The starting design is a 65-residue minibinder that lays its strands against a thioredoxin from Mycoplasmopsis.

Target sequence: MLHEINATEYLETVVPKKDDHVLVFHATWCGPCKMFKHTLDELSEKDNVNVYRIDIDKNIELAKEYKVNSIPHWFIIKNGEIVKQGLGYEPYPVFSQKVKEYLK

Starting design: RYYLRSKYEDEDGNVLAAFKYDPEDDDLFPIIVLEPGYTVEELEAIKDEVREEALAEAREEAANQ

Co-folded model of the target and the binder:
Amino acid sequence: MLHEINATEYLETVVPKKDDHVLVFHATWCGPCKMFKHTLDELSEKDNVNVYRIDIDKNIELAKEYKVNSIPHWFIIKNGEIVKQGLGYEPYPVFSQKVKEYLK
Amino acid sequence: RYYLRSKYEDEDGNVLAAFKYDPEDDDLFPIIVLEPGYTVEELEAIKDEVREEALAEAREEAANQ
């Protein structure tokens, strides 16, 4: 399921559970982020992956904590730890295979 | 805390960089948009080139508040 989430909710409800998920920083004015959202929607629906999106305009301090200086910036998190991260748009076939590999 | 949002666009209107300003720290937080058709090196160079102007504009706007 794709979740639009703020920093407080993410840090207080998602991080402590240590569930596997994908975390993405984006902004509404970011063209490639809009394209990437289509990949994320498909991933969450077809592969039952929890995806969290954080809008950097509203959550800049969390973006700084995660050292996010470019968007879209994505993280694959397994058991509370970042196992892979990367930059930029990726189409669903490529990204879904990557997520399955790191979250298997 | 950050509240000024300068954006740099290319000829086609694609946003390539944005800057958030924190007047308490007198600091910018730059964000690069990874637009297809630009290398990371090109985007970093654009960010660095416009950063000084973005900071000067942010300081001036904050002083007028």

The binder's Ile32 and Leu34 form backbone hydrogen bonds with the target loop carrying Asn69 and Ile71. Binder Lys7, Val15, Ala18 and Val33 gather around target Trp29, while binder Lys20 and Phe29 rest on the target helices near Ile60.

All structures and binding effects here come from computed models of the complex, not from measurement. Each mutant is built on and compared with the working design, which changes only where stated.

Problem: Binder Arg1 grazes target Glu61, and Lys20 touches target Ile60 and forms a salt bridge with Asp57. What does R1H+K20W do?

Solution: Predicted affinity increases greatly, and this becomes the working design. His1 still only grazes Glu61, but Trp20 packs against target Trp29, Ile56 and Ile60. Covering this hydrophobic patch probably outweighs the lost salt bridge, though neither substitution is tested alone.

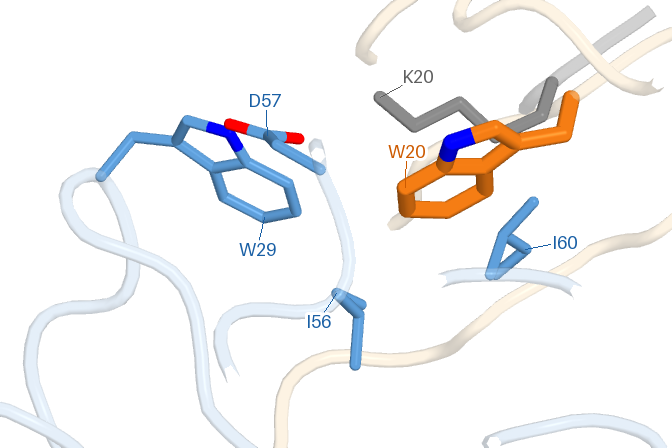
K20W beside target Trp29, Ile56, Asp57 and Ile60, with the old side chain gray, the new one orange and target residues blue. Dashes in these pictures mark polar contacts in a single prediction; the text follows the consensus of the predictions, so the two can differ.

Problem: Binder His1 skims target Glu61, and Trp20 lies on target Trp29, Ile56 and Ile60. How does H1N+W20Y compare?

Solution: Predicted binding is about unchanged. Tyr20 loses Trp29 but keeps both isoleucines and hydrogen-bonds to target Asp57, apparently an even trade. Asn1 remains peripheral.

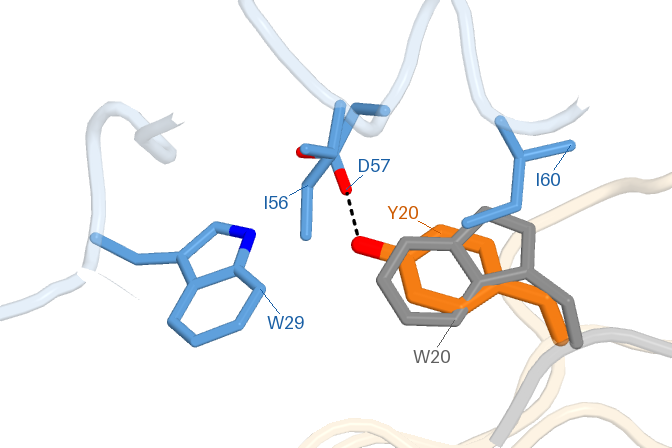
W20Y with target Trp29, Ile56, Asp57 and Ile60.

Problem: Binder Ile31 touches target Ile56 and the loop from Val68 to Ile71, while Leu34 meets target Ser70, Ile71, Leu87 and Gly88. What follows from I31Y+L34F?

Solution: The mutant falls far behind in the prediction. Tyr31 shifts toward target Ile60, and both new rings lack packing against Ile71, although the backbone bond at 34 survives. Aliphatic side chains may fit this loop more closely.

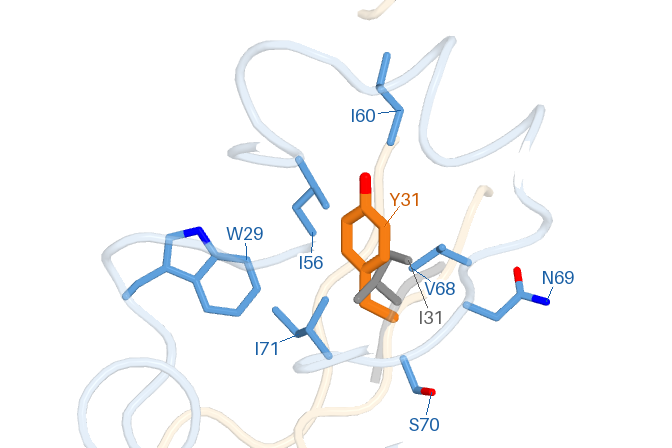
I31Y with target Ile56, Ile60 and Val68 through Ile71.

Problem: Binder Val15 touches target Trp29, and Leu34 sits between target Ile71 and Leu87. What about V15E+L34Q?

Solution: The pair is predicted to weaken binding greatly. Glu15 still touches Trp29, while Gln34 gains a hydrogen bond to target Ser70 but stops packing on Ile71. Polar groups are probably poor replacements on these greasy surfaces.

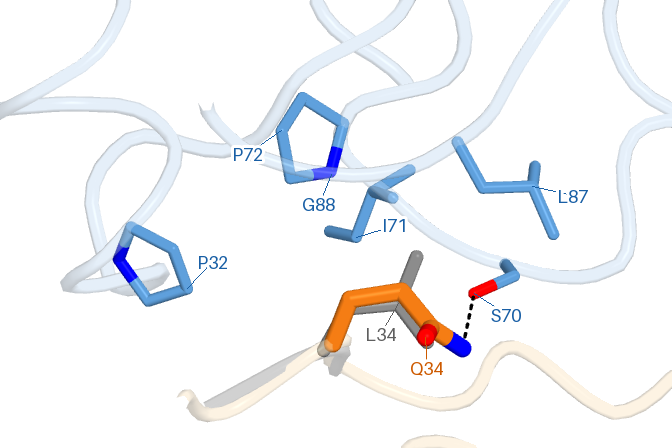
L34Q with target Ser70, Ile71, Leu87 and Gly88.

Problem: Binder Tyr2 lies on target Ile60 and hydrogen-bonds to Glu61 and Lys64. Binder Ile32 touches target Ser70 and pairs its backbone with Asn69 and Ile71. How does Y2E+I32H fare?

Solution: It underperforms heavily in silico. His32 preserves the old contacts, but Glu2 disengages, and binder Tyr3 steps in at Ile60 and Lys64. Losing Tyr2 may be the cost, although histidine could also suit the strand less well.

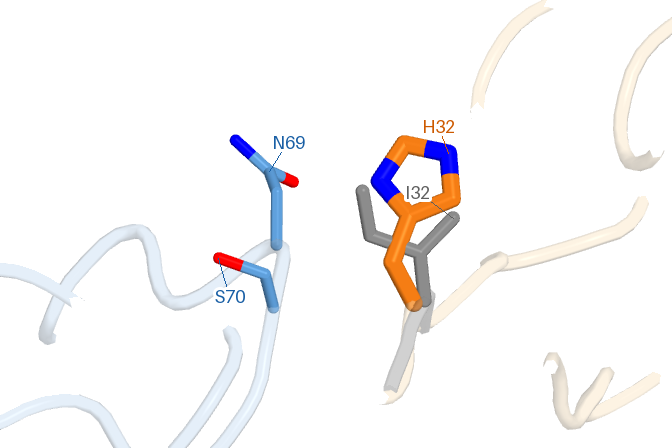
I32H with target Asn69 and Ser70.

Problem: Binder Val33 nestles among target Trp29, Cys30, Pro32 and Ile71, next to binder Leu34 on Ile71, Leu87 and Gly88. What is the effect of V33Y+L34F?

Solution: Predicted affinity decreases sharply. Tyr33 reaches target Ala27 but leaves Pro32, and Phe34 no longer packs on Ile71 or Gly88. Binder Ala18 and Trp20 also lose target Trp29, suggesting that the added bulk disturbs the surrounding fit.

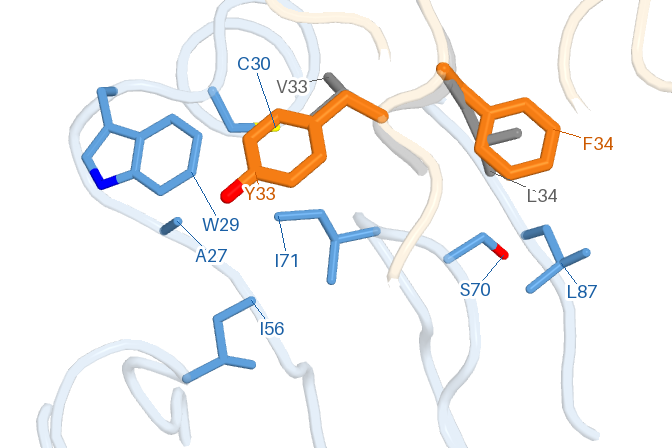
V33Y+L34F with target Ala27, Trp29, Cys30, Ile71 and Leu87.

Problem: Binder Trp20 covers target Trp29, Ile56 and Ile60, whereas helical Glu52 has no steady target partner. Where does W20G+E52D land?

Solution: It comes out far behind in the prediction. Neither new residue holds a contact with the target. Glycine leaves the hydrophobic patch without its ring and tends to destabilize strands, making it the likelier cause.

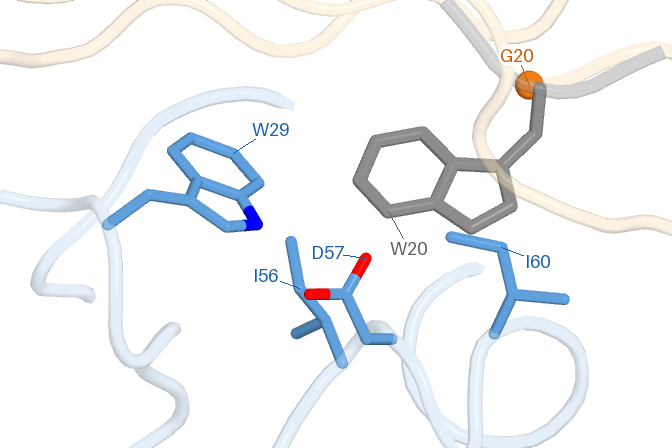
W20G with target Trp29, Ile56, Asp57 and Ile60.

Problem: Binder Phe29 rests on target Ile60 and Lys64, and Leu34 on target Ser70, Ile71, Leu87 and Gly88. What happens with F29D+L34M?

Solution: Modelled binding weakens greatly. Met34 retains leucine's partners, while Asp29 loses Ile60 and only brushes Lys64. This points toward the missing ring, whose packing a negative charge near lysine apparently cannot replace.

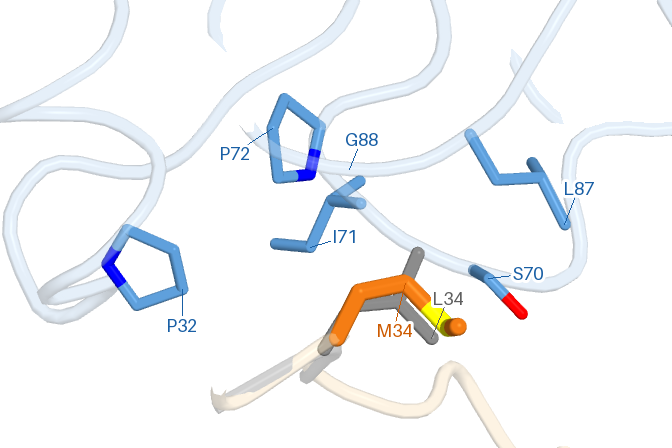
L34M with target Ser70, Ile71, Leu87 and Gly88.

Problem: Binder Ala18 touches target Trp29, and Glu35 leans on target Pro32. What does A18K+E35D bring?

Solution: Predicted affinity drops steeply. Lys18 keeps Trp29 and adds a salt bridge to target Asp57, and binder Asp22 and Asp25 pair with target Lys64. Yet binder Lys7 and Trp20 lose Trp29, and Asp35 hardly reaches Pro32. The long lysine may crowd its neighbors out of more valuable packing.

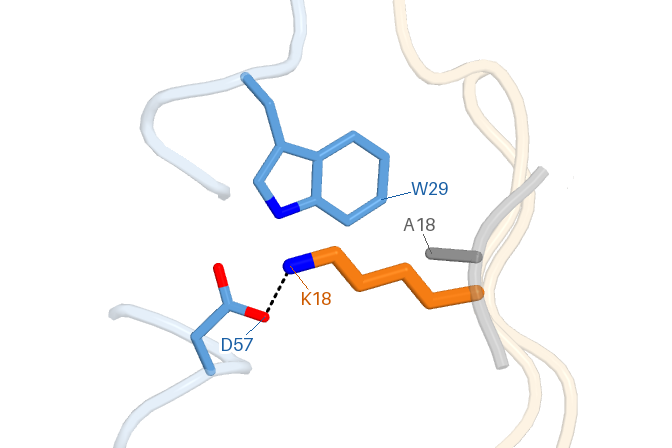
A18K with target Trp29 and Asp57.

Problem: Binder Val33 contacts target Trp29, Cys30, Pro32 and Ile71, and Leu34 spans Ile71 to Leu87. How does V33E+L34F do?

Solution: It underperforms severely in silico, and the model cannot place the binder reliably. There are no contacts to interpret, but burying a carboxylate in valine's nonpolar niche would plausibly be costly.

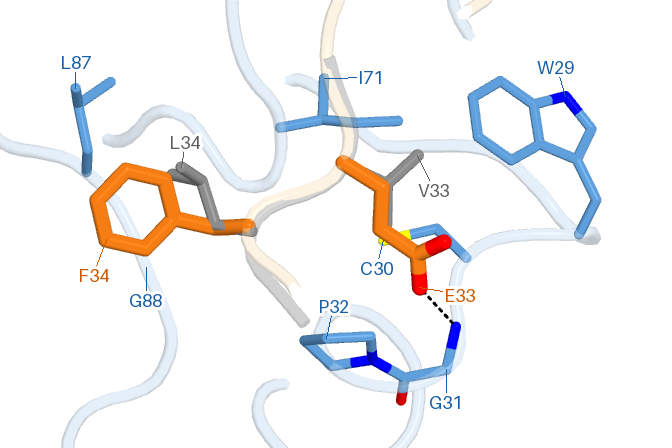
V33E+L34F with target Trp29 through Pro32, Ile71, Leu87 and Gly88.

Problem: Binder Lys7 lies against target Trp29, while helical Val40 makes no lasting target contact. What comes of K7L+V40E?

Solution: The pair is predicted to strengthen binding and becomes the working design. Leu7 keeps Trp29, and Glu40 just grazes target Leu87. Binder Tyr3 now touches target Ile60 and hydrogen-bonds to Glu61 and Lys64, as Tyr2 retreats. Leucine may be a better partner for the indole ring, but its share is not isolated.

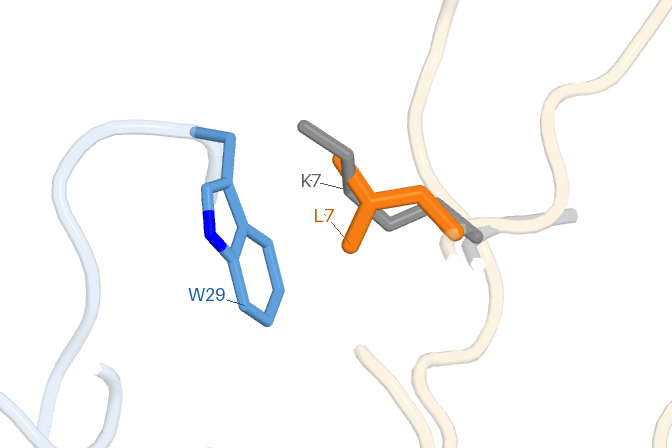
K7L with target Trp29.

Problem: Binder Phe29 packs against target Ile60 and Lys64, and Glu35 against target Pro32. How does F29V+E35F compare?

Solution: Predicted affinity decreases by a wide margin. Both new residues keep those partners, but binder Val33 loses target Cys30 and Ile71, and binder Ile32 loses Ser70. The smaller valine or the added ring may shift how the strand sits.

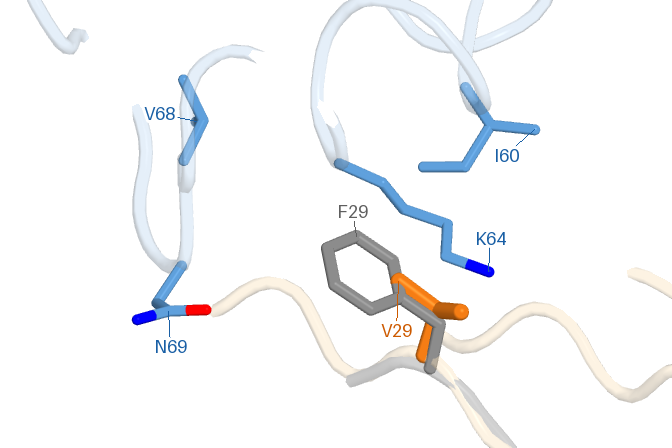
F29V with target Ile60, Lys64, Val68 and Asn69.

Problem: Binder Ser6 has no steady target contact, and Pro30 only brushes target Asn69. What does S6V+P30G do?

Solution: It comes out ahead in the prediction and becomes the working design. Contacts do not explain this, since neither new residue engages the target and a few interactions elsewhere disappear. Valine favors strands and proline constrains them, so the benefit may lie within the binder's fold.

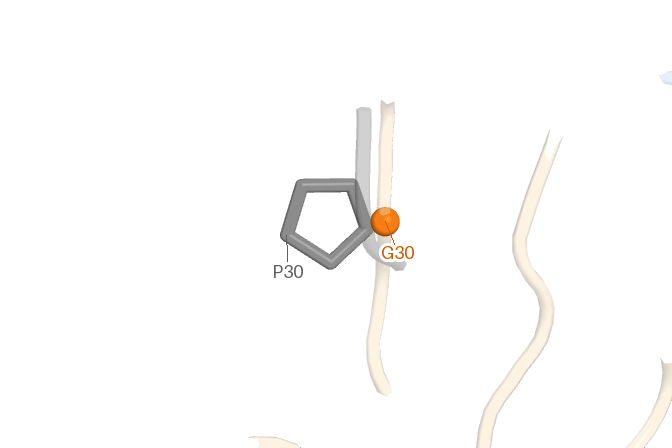
P30G, with no target residue close enough to be drawn.

Problem: Binder Ala17 makes no steady contact with the target, and Asp27 skims target Lys64. What about A17V+D27E?

Solution: The mutant performs about equally in silico and is not carried forward. Neither Val17 nor Glu27 engages the target, consistent with modest changes outside the main interface.

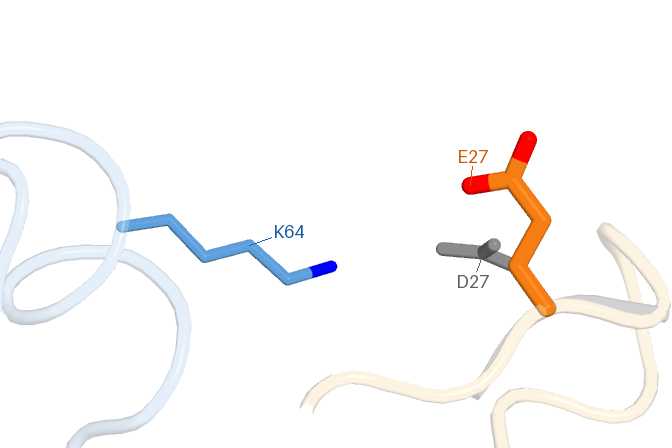
D27E with target Lys64.

Problem: Binder Tyr3 touches target Ile60 and hydrogen-bonds to Glu61, while Ala18 touches target Trp29. How does Y3F+A18I fare?

Solution: It is predicted to weaken binding greatly. Phe3 keeps Ile60 but loses the hydrogen bond. Ile18 touches Trp29, while binder Leu7 no longer does. The missing hydroxyl could matter, as could crowding like that suspected with Lys18.

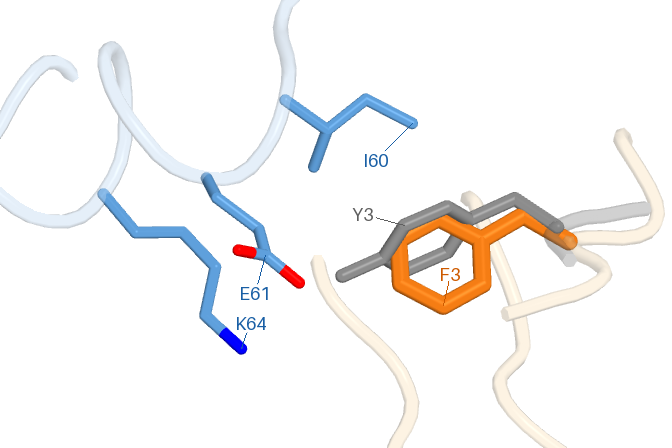
Y3F with target Ile60, Glu61 and Lys64.

Problem: Binder Ile31 now meets target Ile56, Asn69 and Ile71, and Val33 meets target Cys30, Pro32 and Ile71. What follows from I31V+V33M?

Solution: Predicted affinity decreases, though less drastically than with the earlier mutants at these positions. Val31 gains target Ser70 but loses Ile56, and Met33 trades Pro32 for target Trp29. Both remain hydrophobic, so shape probably matters too.

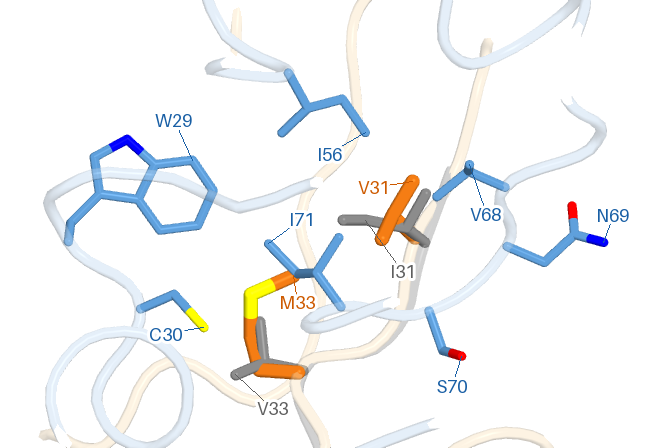
I31V+V33M with target Trp29, Cys30, Ile56 and Asn69 through Ile71.

Problem: Binder Leu34 packs on target Ser70, Ile71, Leu87 and Gly88, while Glu35 grazes target Gly31 and Pro32. Where does L34Y+E35D land?

Solution: It trails far behind in the prediction. Tyr34 gains a backbone hydrogen bond with Ser70, but both it and binder Val33 stop packing on Ile71, and Asp35 loses touch with the target. As with phenylalanine, a ring at 34 seems to fit poorly.

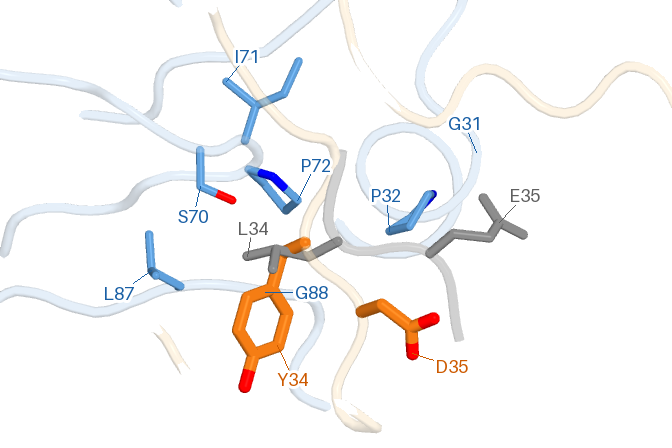
L34Y+E35D with target Gly31, Pro32, Ser70, Ile71, Leu87 and Gly88.

Problem: Binder Arg5 touches target Trp29 and forms a salt bridge with Asp57, and Leu7 also lies on Trp29. What is the effect of R5Y+L7R?

Solution: Modelled binding becomes much weaker. Tyr5 disengages, Arg7 stays on Trp29, and binder Tyr2 replaces Tyr3 on the target helix. Losing the salt bridge and returning a charge to position 7 may both contribute.

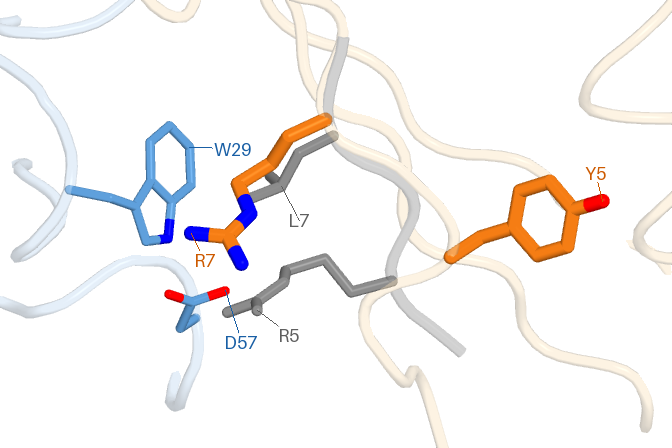
R5Y+L7R with target Trp29 and Asp57.

The best design overall carries R1H+S6V+K7L+K20W+P30G+V40E. It has a confidently modelled interface and far outperforms the start in silico.

Final design: HYYLRVLYEDEDGNVLAAFWYDPEDDDLFGIIVLEPGYTEEELEAIKDEVREEALAEAREEAANQ

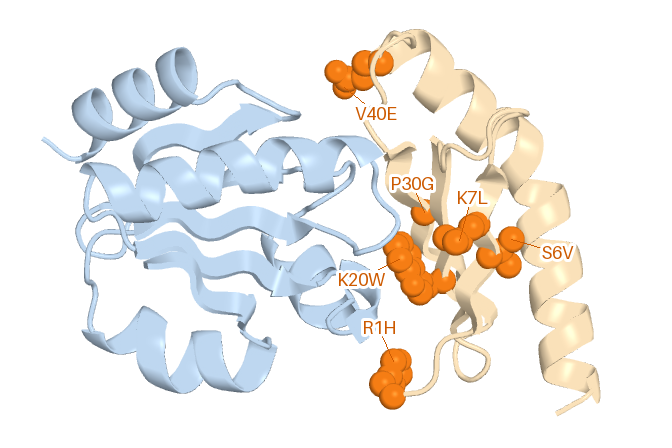
The final complex, with the target pale blue, the binder pale orange and side chains that differ from the start as orange spheres.

Because substitutions come in pairs, the preferences at single positions are inferences. The predictions favor a binder strand whose backbone at 32 and 34 pairs with target Asn69 and Ile71, supported by closely fitting aliphatic side chains at 31, 33 and 34: isoleucine, valine and leucine.

They also favor nonpolar cover for target Trp29, from binder Leu7, Val15 and a small Ala18. Binder position 20 suits tryptophan or tyrosine over target Ile56 and Ile60, with binder Phe29 and Tyr3 further covering Ile60. Useful polar contacts appear to border this patch, where binder Arg5 meets target Asp57 and Tyr3 meets Glu61.

The predictions discourage rings at binder positions 31, 33 and 34, added bulk at 18, loss of the rings at 20 and 29, and new salt bridges or hydrogen bonds gained at the expense of packing on target Trp29 or Ile71.